Student: The target is a DUF615 domain-containing protein from Gammaproteobacteria.

Target sequence: MRTDKKRLPVSDDLFDGPSKSQLKRDANKLQDLGVRLAALRPKQLATLDLNEVLLKAIEDYNLLPNSNNALKRHAQFIGKRMRGQDYDALLAAVEELENPRTTTRPGTPRKTLGVTAQACESLVAEPSTSEDAITQLIDQHPRLERQKLRQLVRNYFVAARKPDDAAAKRARTKLTTYLSQSLN

Starting binder: SYYDKLLEILKEAASKGNPSEYAKIFFAAIDADDGDDDDDDDDDKLYYYGMRYYRKMLRRLNQ

Backbone model:
């Protein structure tokens, strides 16, 4: 039953707008995307352009006890805060983070920074392939120093073994910064 | 008002420093207040302050 607290504008004659079923599906999509955001690591969340209120709400999801009611209610709150976001752009960014290998995302900022980001991803994809990736990158960009790259990549893999991902984020930032200075 | 009473209950629960117990009280209060109302500023207010008290309590415990 409708409450008096949910007053809509007098534009109710806009019947051409979304149906009640479509509004529910749209709300569910926002909630689902919010839960997917909460499953990302903090370093991944930092790459997204989220406002502070939304980011805090997403982080709060992971602070709550594992109660079905608590998590479901908080997902609804996150969904409300996502109404101000560009859903399609955010969904594309999340899908890239979840499946990084083959997606072409029109209009994402990652494409304008693709050379540095692609180099970084190649270097840290697997420990077993990092030497080959270093050699290939140096062949393309001779100003890179092999020993510096080795150290930065090794620092990343050492940090990535730790349960706290803050060290991995710092190591990745140092690697990205070095690549940015040398590739651009 | 009813919301003010709920907020005082949450403040009291947060002062006890038990996150699991606080979460139980908080979401029981949310369920009792909300029903199907998902767009009211007052409901967002209860949720907003309830989570603020929760985070503040967690910060105290982690110092």
């Amino acid at each position: 039953m409708r409450t008096d607290k949910k007053r809509l504008p007098v534009s109710d004659d806009l019947f051409d707008g979304p149906s009640k079923s479509q509004l529910k599906r749209d709300a569910n999509k926002l909630q689902d995307l919010g839960v997917r955001l909460a499953a990302l690591r903090p370093k991944q969340l930092a790459t997204l352009d989220l406002n502070e209120v939304l980011l805090k709400a997403i982080e709060d999801y992971n602070l709550l006890p594992n109660s079905n009611n608590a998590l479901k209610r908080h997902a609804q709150f996150i969904g409300k805060r996502m109404r101000g976001q560009d859903y399609d752009a955010l969904l594309a960014a999340v899908e890239e983070l979840e499946n990084p290998r083959t997606t072409t995302r029109p209009g994402t900022p990652r494409k304008t920074l693709g050379v540095t980001a692609q180099a970084c991803e190649s270097l840290v994809a697997e420990p077993s392939t990092s030497e080959d990736a270093i050699t290939q990158l140096i062949d393309q960009h001779p100003r890179l120093e092999r020993q510096k790259l080795r150290q930065l990549v090794r620092n990343y893999f050492v940090a990535a073994r730790k349960p706290d991902d803050a060290a991995a984020k710092r190591a990745r930032t140092k690697l990205t910064t070095y690549l940015s200075q040398s590739l651009n | 008002s009813y919301y003010d009473k709920l907020l005082e209950i949450l403040k009291e629960a947060a002062s006890k420093g038990n996150p699991s117990e606080y979460a139980k009280i908080f979401f029981a209060a949310i369920d009792a207040d909300d029903g199907d109302d998902d767009d009211d500023d007052d409901d967002d207010k209860l949720y907003y302050y309830g989570m603020r008290y929760y985070r503040k309590m967690l910060r105290r415990l982690n110092q």

Tutor: All structures and outcomes here are computed predictions, with no binding measurements behind them.

Student: What does p.Leu7Glu + p.Phe27Lys + p.Leu58Lys do to the binder?

Tutor: It is expected to hurt. Phe27 originally rests against target Leu64, Ala70 and Arg73, Leu58 grazes target Leu63, and Leu7 has no lasting contact. The candidate cannot be placed reliably, perhaps because Lys27 brings positive charge beside that arginine. The starting design remains the parent.

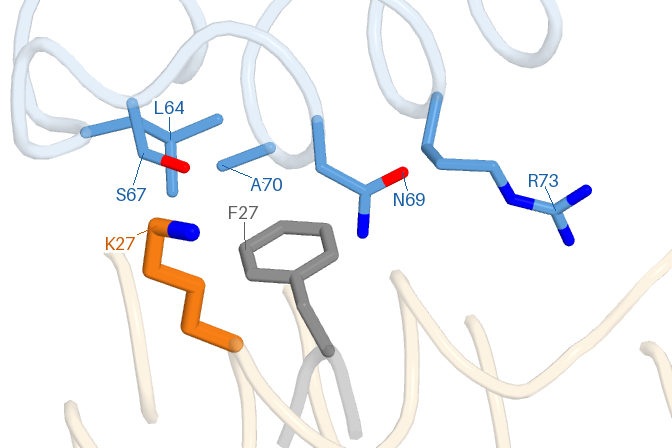
Binder p.Phe27Lys is overlaid on the parent's pose, old side chain gray and new orange, with target Leu64, Ala70 and Arg73 in blue. Throughout, dashed lines are the polar contacts of just the one model drawn; the discussion ignores those that don't recur across predictions.

Student: And p.Phe27Val + p.Asp34Tyr?

Tutor: The pair is computed to be unfavorable, with no dependable pose. Valine probably cannot span the patch Phe27 covers, and tyrosine cannot make Asp34's salt bridge to target Arg73. Either loss could matter.

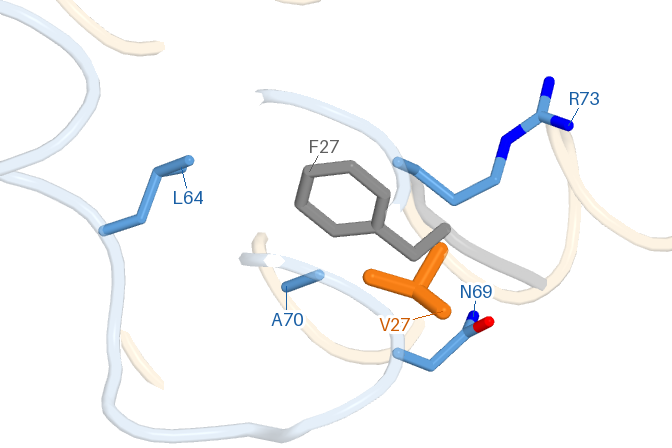
Binder p.Phe27Val is overlaid near target Leu64, Ala70 and Arg73.

Student: What about p.Leu6Met + p.Ala23Ile + p.Lys56Glu?

Tutor: This is expected to help and becomes the parent. Ala23 touches only target Pro65, whereas isoleucine also reaches Leu64. That extra hydrophobic contact is a plausible cause, since positions 6 and 56 stay off the interface. Meanwhile, Ile30 loses its packing against target Arg73, and Asp31 its hydrogen bond to target Asn69.

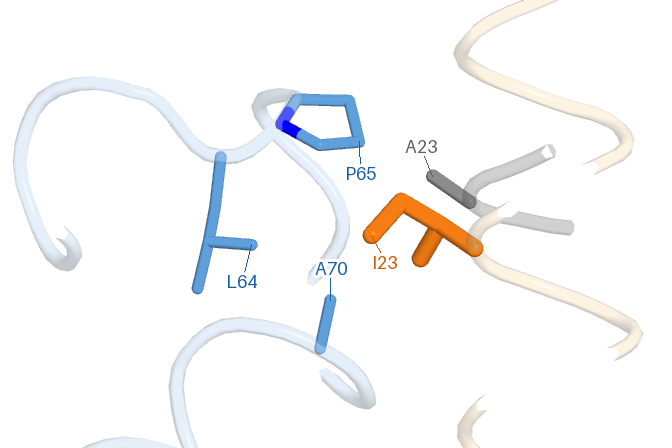
Binder p.Ala23Ile appears with target Leu64, Pro65 and Ala70.

Student: How does p.Asp40Ala + p.Arg55Tyr + p.Leu58Gln fare?

Tutor: It is expected to hurt greatly, and its placement is uncertain. The third helix gives up two salt bridges, Asp40 to target Lys80 and Arg55 to target Asp60, while position 58 turns polar beside target Leu63.

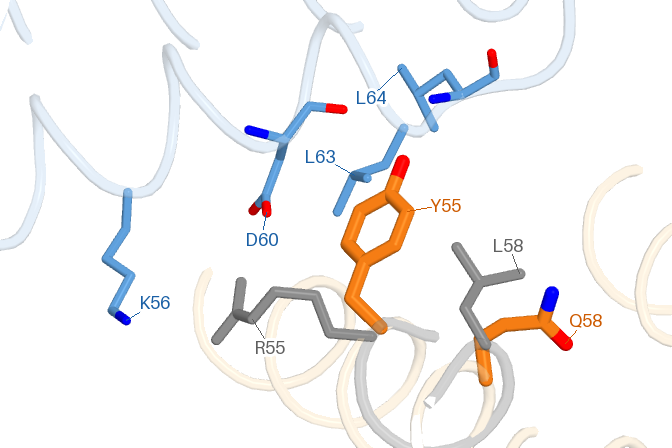
Binder p.Arg55Tyr + p.Leu58Gln is overlaid near target Asp60 and Leu63.

Student: And p.Ile23Asn + p.Asp38Tyr + p.Arg55Phe?

Tutor: That is computed to be unfavorable, without a trustworthy pose. Polar asparagine likely suits target Leu64 and Pro65 poorly, and phenylalanine has no charge to offer target Asp60. The parent's loop residue Asp38 only brushes target Lys80.

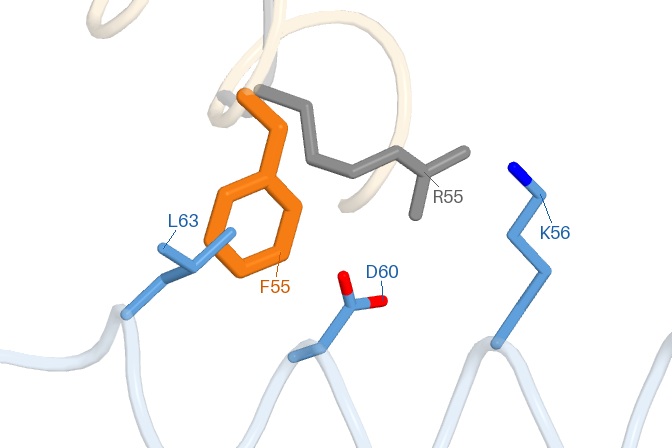
Binder p.Arg55Phe is overlaid near target Lys56, Asp60 and Leu63.

Student: What happens with p.Ile30Ser + p.Leu58Phe?

Tutor: It is expected to hurt, and no clear pose emerges. Ile30 and Leu58 only skim target Arg73 and Leu63, respectively, so the contacts explain little.

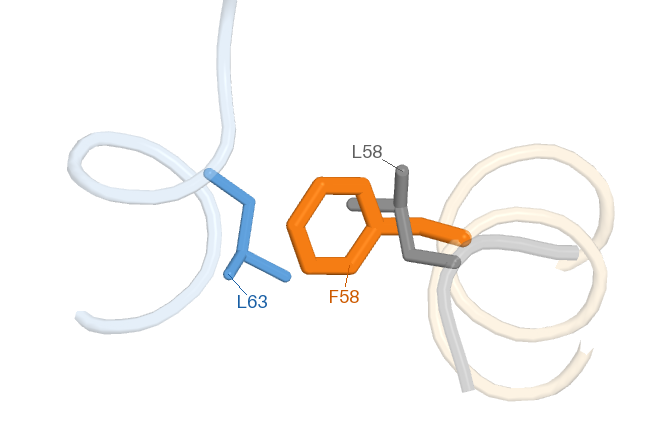
Binder p.Leu58Phe appears with target Leu63.

Student: And p.Leu7Met + p.Tyr53Lys?

Tutor: This is computed to be favorable and is carried forward. Neither position holds a target contact before or after, so the effect may be indirect. Ile30 settles back against target Arg73, and Tyr48 gains packing against target Val53 and Phe77.

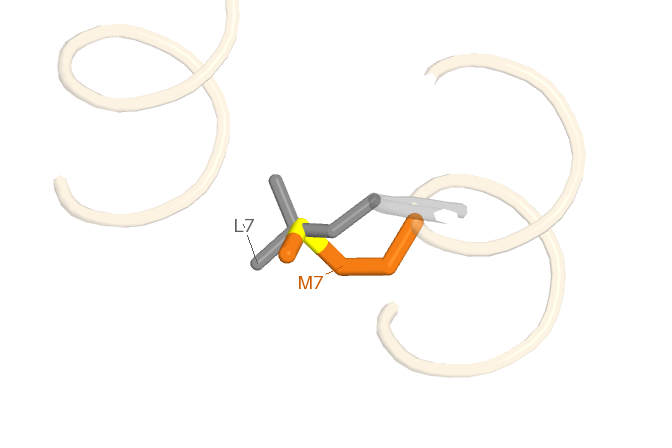
Binder p.Leu7Met has no target residue close enough to draw.

Student: What does p.Asp33Phe + p.Asp43Tyr do?

Tutor: It is expected to help, giving a new parent. Neither aspartate engages the target, nor does Phe33, but the longer Tyr43 lightly touches target Arg73, Phe77 and Lys80. Asp31 also regains its hydrogen bond to target Asn69, and Asp40 bridges to target Lys80. Neither change can be credited alone.

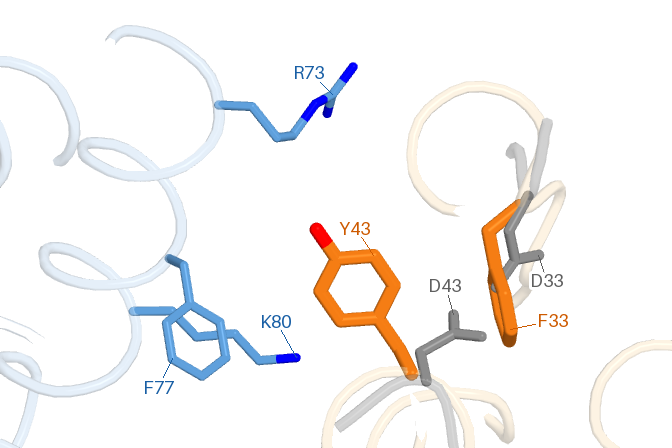
Binder p.Asp33Phe + p.Asp43Tyr appears with target Arg73, Phe77 and Lys80.

Student: How about p.Asp31Tyr + p.Tyr48Phe + p.Arg55Gln?

Tutor: That is computed to be strongly unfavorable, leaving the pose unresolved. Asp31 pairs with target Arg73 and Arg55 with target Asp60, and both become neutral. This may matter more than position 48, which keeps a ring suited to target Val53 and Phe77.

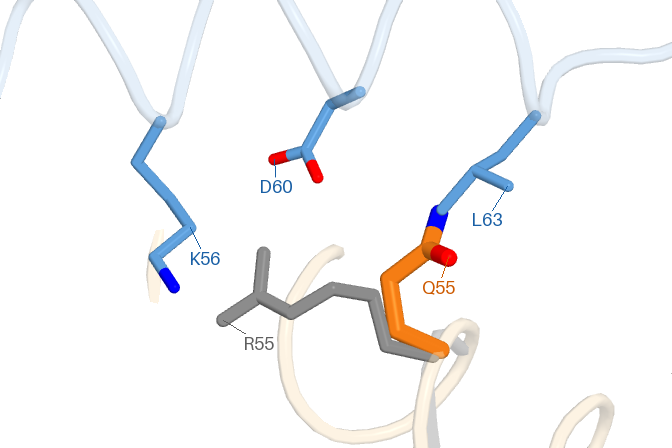
Binder p.Arg55Gln is overlaid near target Lys56, Asp60 and Leu63.

Student: And p.Ala29Val + p.Gly35Asp + p.Asp38Gly?

Tutor: These are expected to help, and all three enter the parent. They lie in the second helix and the following loop, with no lasting target contact before or after, so contacts do not explain the gain.

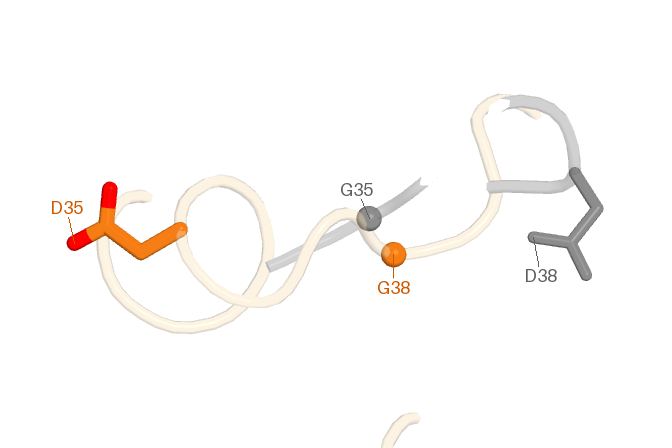
Binder p.Gly35Asp + p.Asp38Gly is shown with the parent overlaid on the new pose and no target residue nearby.

Student: What of p.Ile23Ala + p.Asp35Gly + p.Tyr43Asp?

Tutor: Restoring these starting residues is expected to hurt, so the parent stays. Ala23 keeps target Pro65 but loses Leu64, and Asp43 lacks the hydrogen bond Tyr43 now makes to target Arg73. Position 35 remains out of contact. This supports the larger side chains at 23 and 43 without separating their effects.

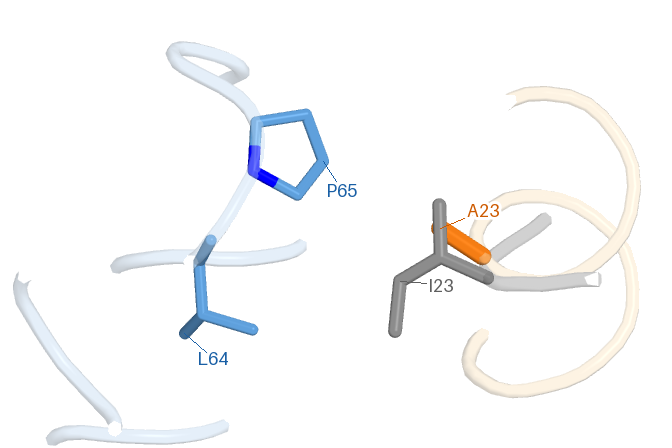
Binder p.Ile23Ala appears with target Leu64 and Pro65.

Student: And p.Ile23Met + p.Met51Ala + p.Tyr54Phe?

Tutor: The set is computed to be very unfavorable, with no reliable placement. Met51 lies against target Asp60, Leu64 and His74, where alanine would probably leave a hollow. Phenylalanine lacks the hydroxyl through which Tyr54 bonds to the backbone of target Leu63. Flexible Met23 may also fit differently from branched isoleucine.

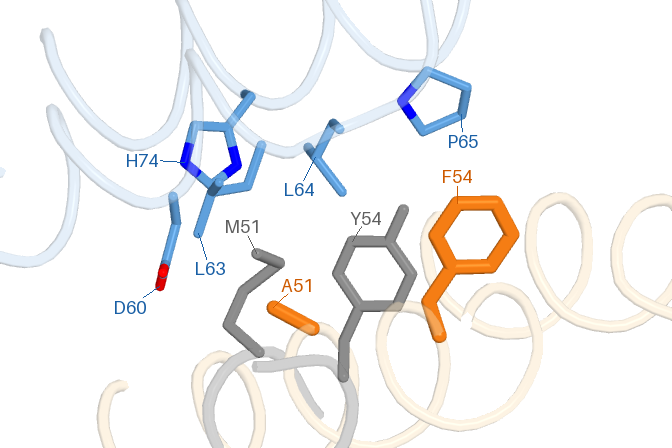
Binder p.Met51Ala + p.Tyr54Phe appears with target Asp60, Leu63, Leu64 and His74.

Student: What comes of p.Phe27Leu + p.Met51Phe + p.Leu58Lys?

Tutor: It is expected to hurt badly. Leu27 retains target Ala70 and Arg73 but loses Leu64. Leu58 nestles against target Leu63 in this parent, whereas lysine only grazes it and target Glu145. Phe51 keeps methionine's partners and adds target Leu63, so touching more residues at one position does not ensure a better candidate.

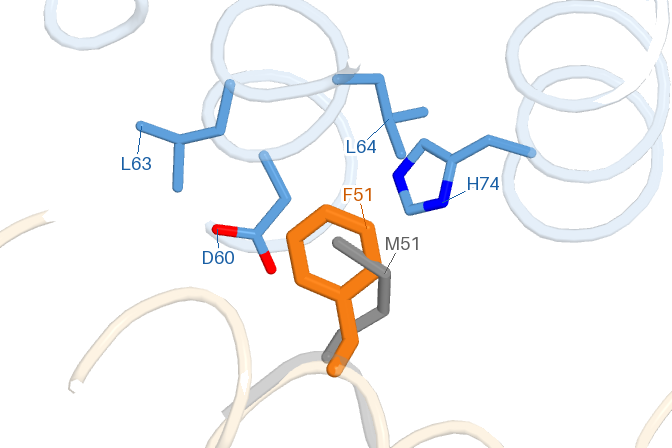
Binder p.Met51Phe appears with target Asp60, Leu63, Leu64 and His74, the parent overlaid on the new pose.

Student: And p.Phe27Trp + p.Tyr43Gln?

Tutor: This is computed to be highly unfavorable, and the pose is uncertain. Tryptophan may be too bulky for Phe27's site, while glutamine may not reproduce Tyr43's hydrogen bond to target Arg73.

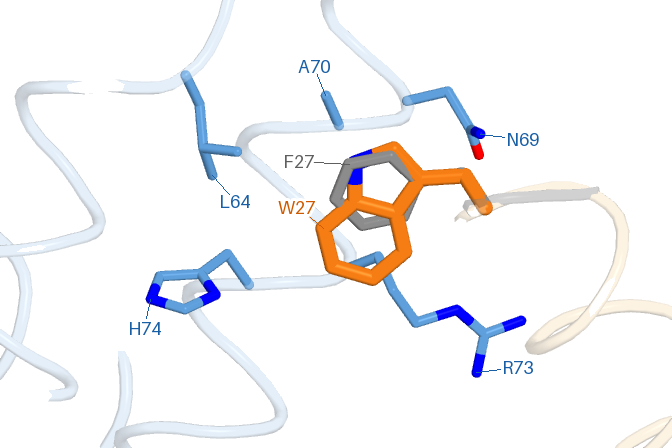
Binder p.Phe27Trp is overlaid near target Leu64, Ala70 and Arg73.

Student: How does p.Ile23Tyr + p.Tyr47Trp + p.Arg55Trp compare?

Tutor: It is expected to hurt severely, yielding no credible pose. Larger rings could crowd Ile23's site at target Leu64 and Pro65, or disturb Tyr47, which hydrogen-bonds to target His74 and leans on Phe77. Trp55 also cannot form the salt bridge to target Asp60.

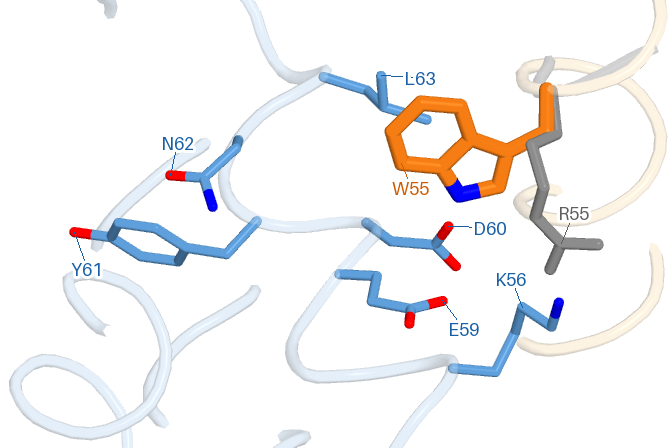
Binder p.Arg55Trp is overlaid near target Lys56, Asp60 and Leu63.

Student: And p.Tyr43Asp + p.Tyr47Trp?

Tutor: That is computed to be very unfavorable, again without a settled pose. The two tyrosines hydrogen-bond to target Arg73 and His74, respectively, and their replacements probably cannot match their reach and geometry.

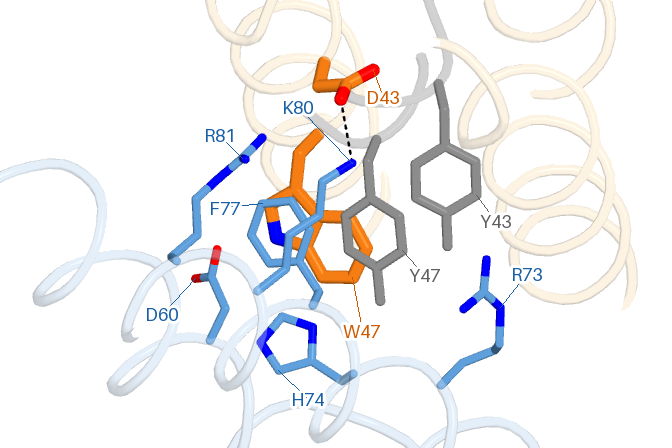
Binder p.Tyr43Asp + p.Tyr47Trp appears with target Arg73, His74 and Phe77.

Student: What about p.Asp44Phe + p.Arg55Tyr?

Tutor: The pair is expected to hurt greatly. Phe44 lies against target Phe77, Lys80 and Arg81 but forfeits salt bridges to the latter two. Tyr55 keeps only target Leu63, losing Lys56 and Asp60. Binder Ile30, Tyr54 and Leu58 lose packing too. New contacts from Asp34 and Tyr43 to target Lys80 apparently cannot compensate.

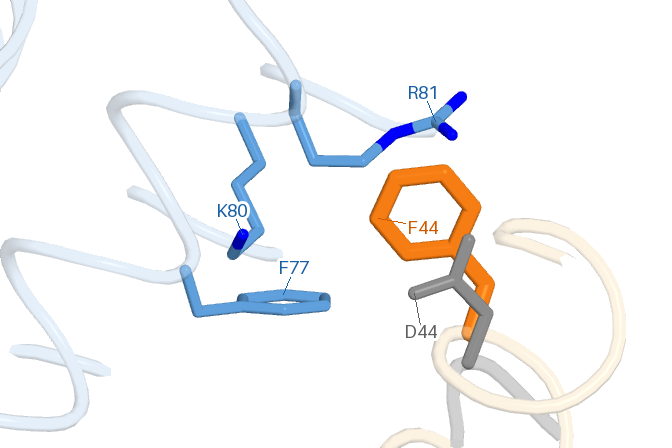
Binder p.Asp44Phe appears with target Phe77, Lys80 and Arg81.

Student: And p.Phe27Lys + p.Asp34Tyr + p.Tyr54Leu?

Tutor: It is computed to be strongly unfavorable and cannot be placed with confidence. Adding lysine and removing aspartate likely makes the binder repel target Arg73, while leucine cannot supply Tyr54's hydrogen bond to the target backbone.

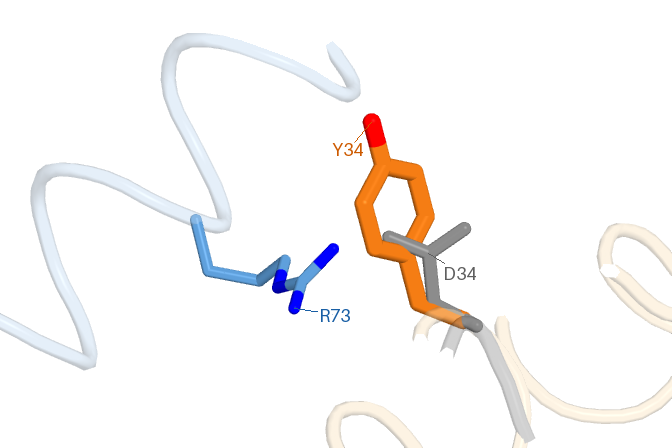
Binder p.Asp34Tyr is overlaid near target Arg73.

Student: Which design is best overall?

Tutor: The current parent, carrying p.Leu6Met + p.Leu7Met + p.Ala23Ile + p.Ala29Val + p.Asp33Phe + p.Gly35Asp + p.Asp38Gly + p.Asp43Tyr + p.Tyr53Lys + p.Lys56Glu. It is computed to be far more favorable than the start, with a confidently predicted interface.

Final binder: SYYDKMMEILKEAASKGNPSEYIKIFFAVIDAFDDDDGDDDDYDKLYYYGMRKYREMLRRLNQ

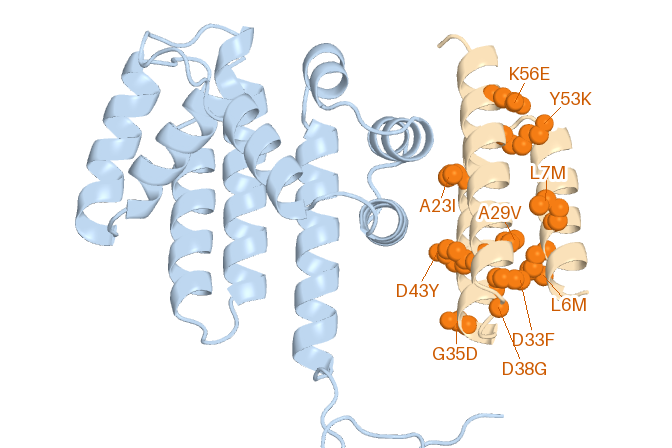
The final complex shows the target in pale blue and the binder in pale orange, with side chains that differ from the start as orange spheres.

Student: So what does this target want from a binder?

Tutor: The predictions favor fitted hydrophobic side chains around target Leu63, Leu64, Pro65 and Ala70, supplied by binder Ile23, Phe27, Met51 and Leu58. Ile30 adds packing against target Arg73, and Tyr48 against target Val53 and Phe77. Tyrosines at 43, 47 and 54 provide hydrogen bonds to target Arg73, His74 and the Leu63 backbone.

They also favor complementary charges: Asp31 and Asp34 for target Arg73, Asp44 for target Lys80 and Arg81, and Arg55 for target Asp60. They argue against trading those salt bridges for rings, resizing or charging Phe27, and replacing Met51 or the hydrogen-bonding tyrosines. Because every candidate combines changes, each single-position preference remains an inference.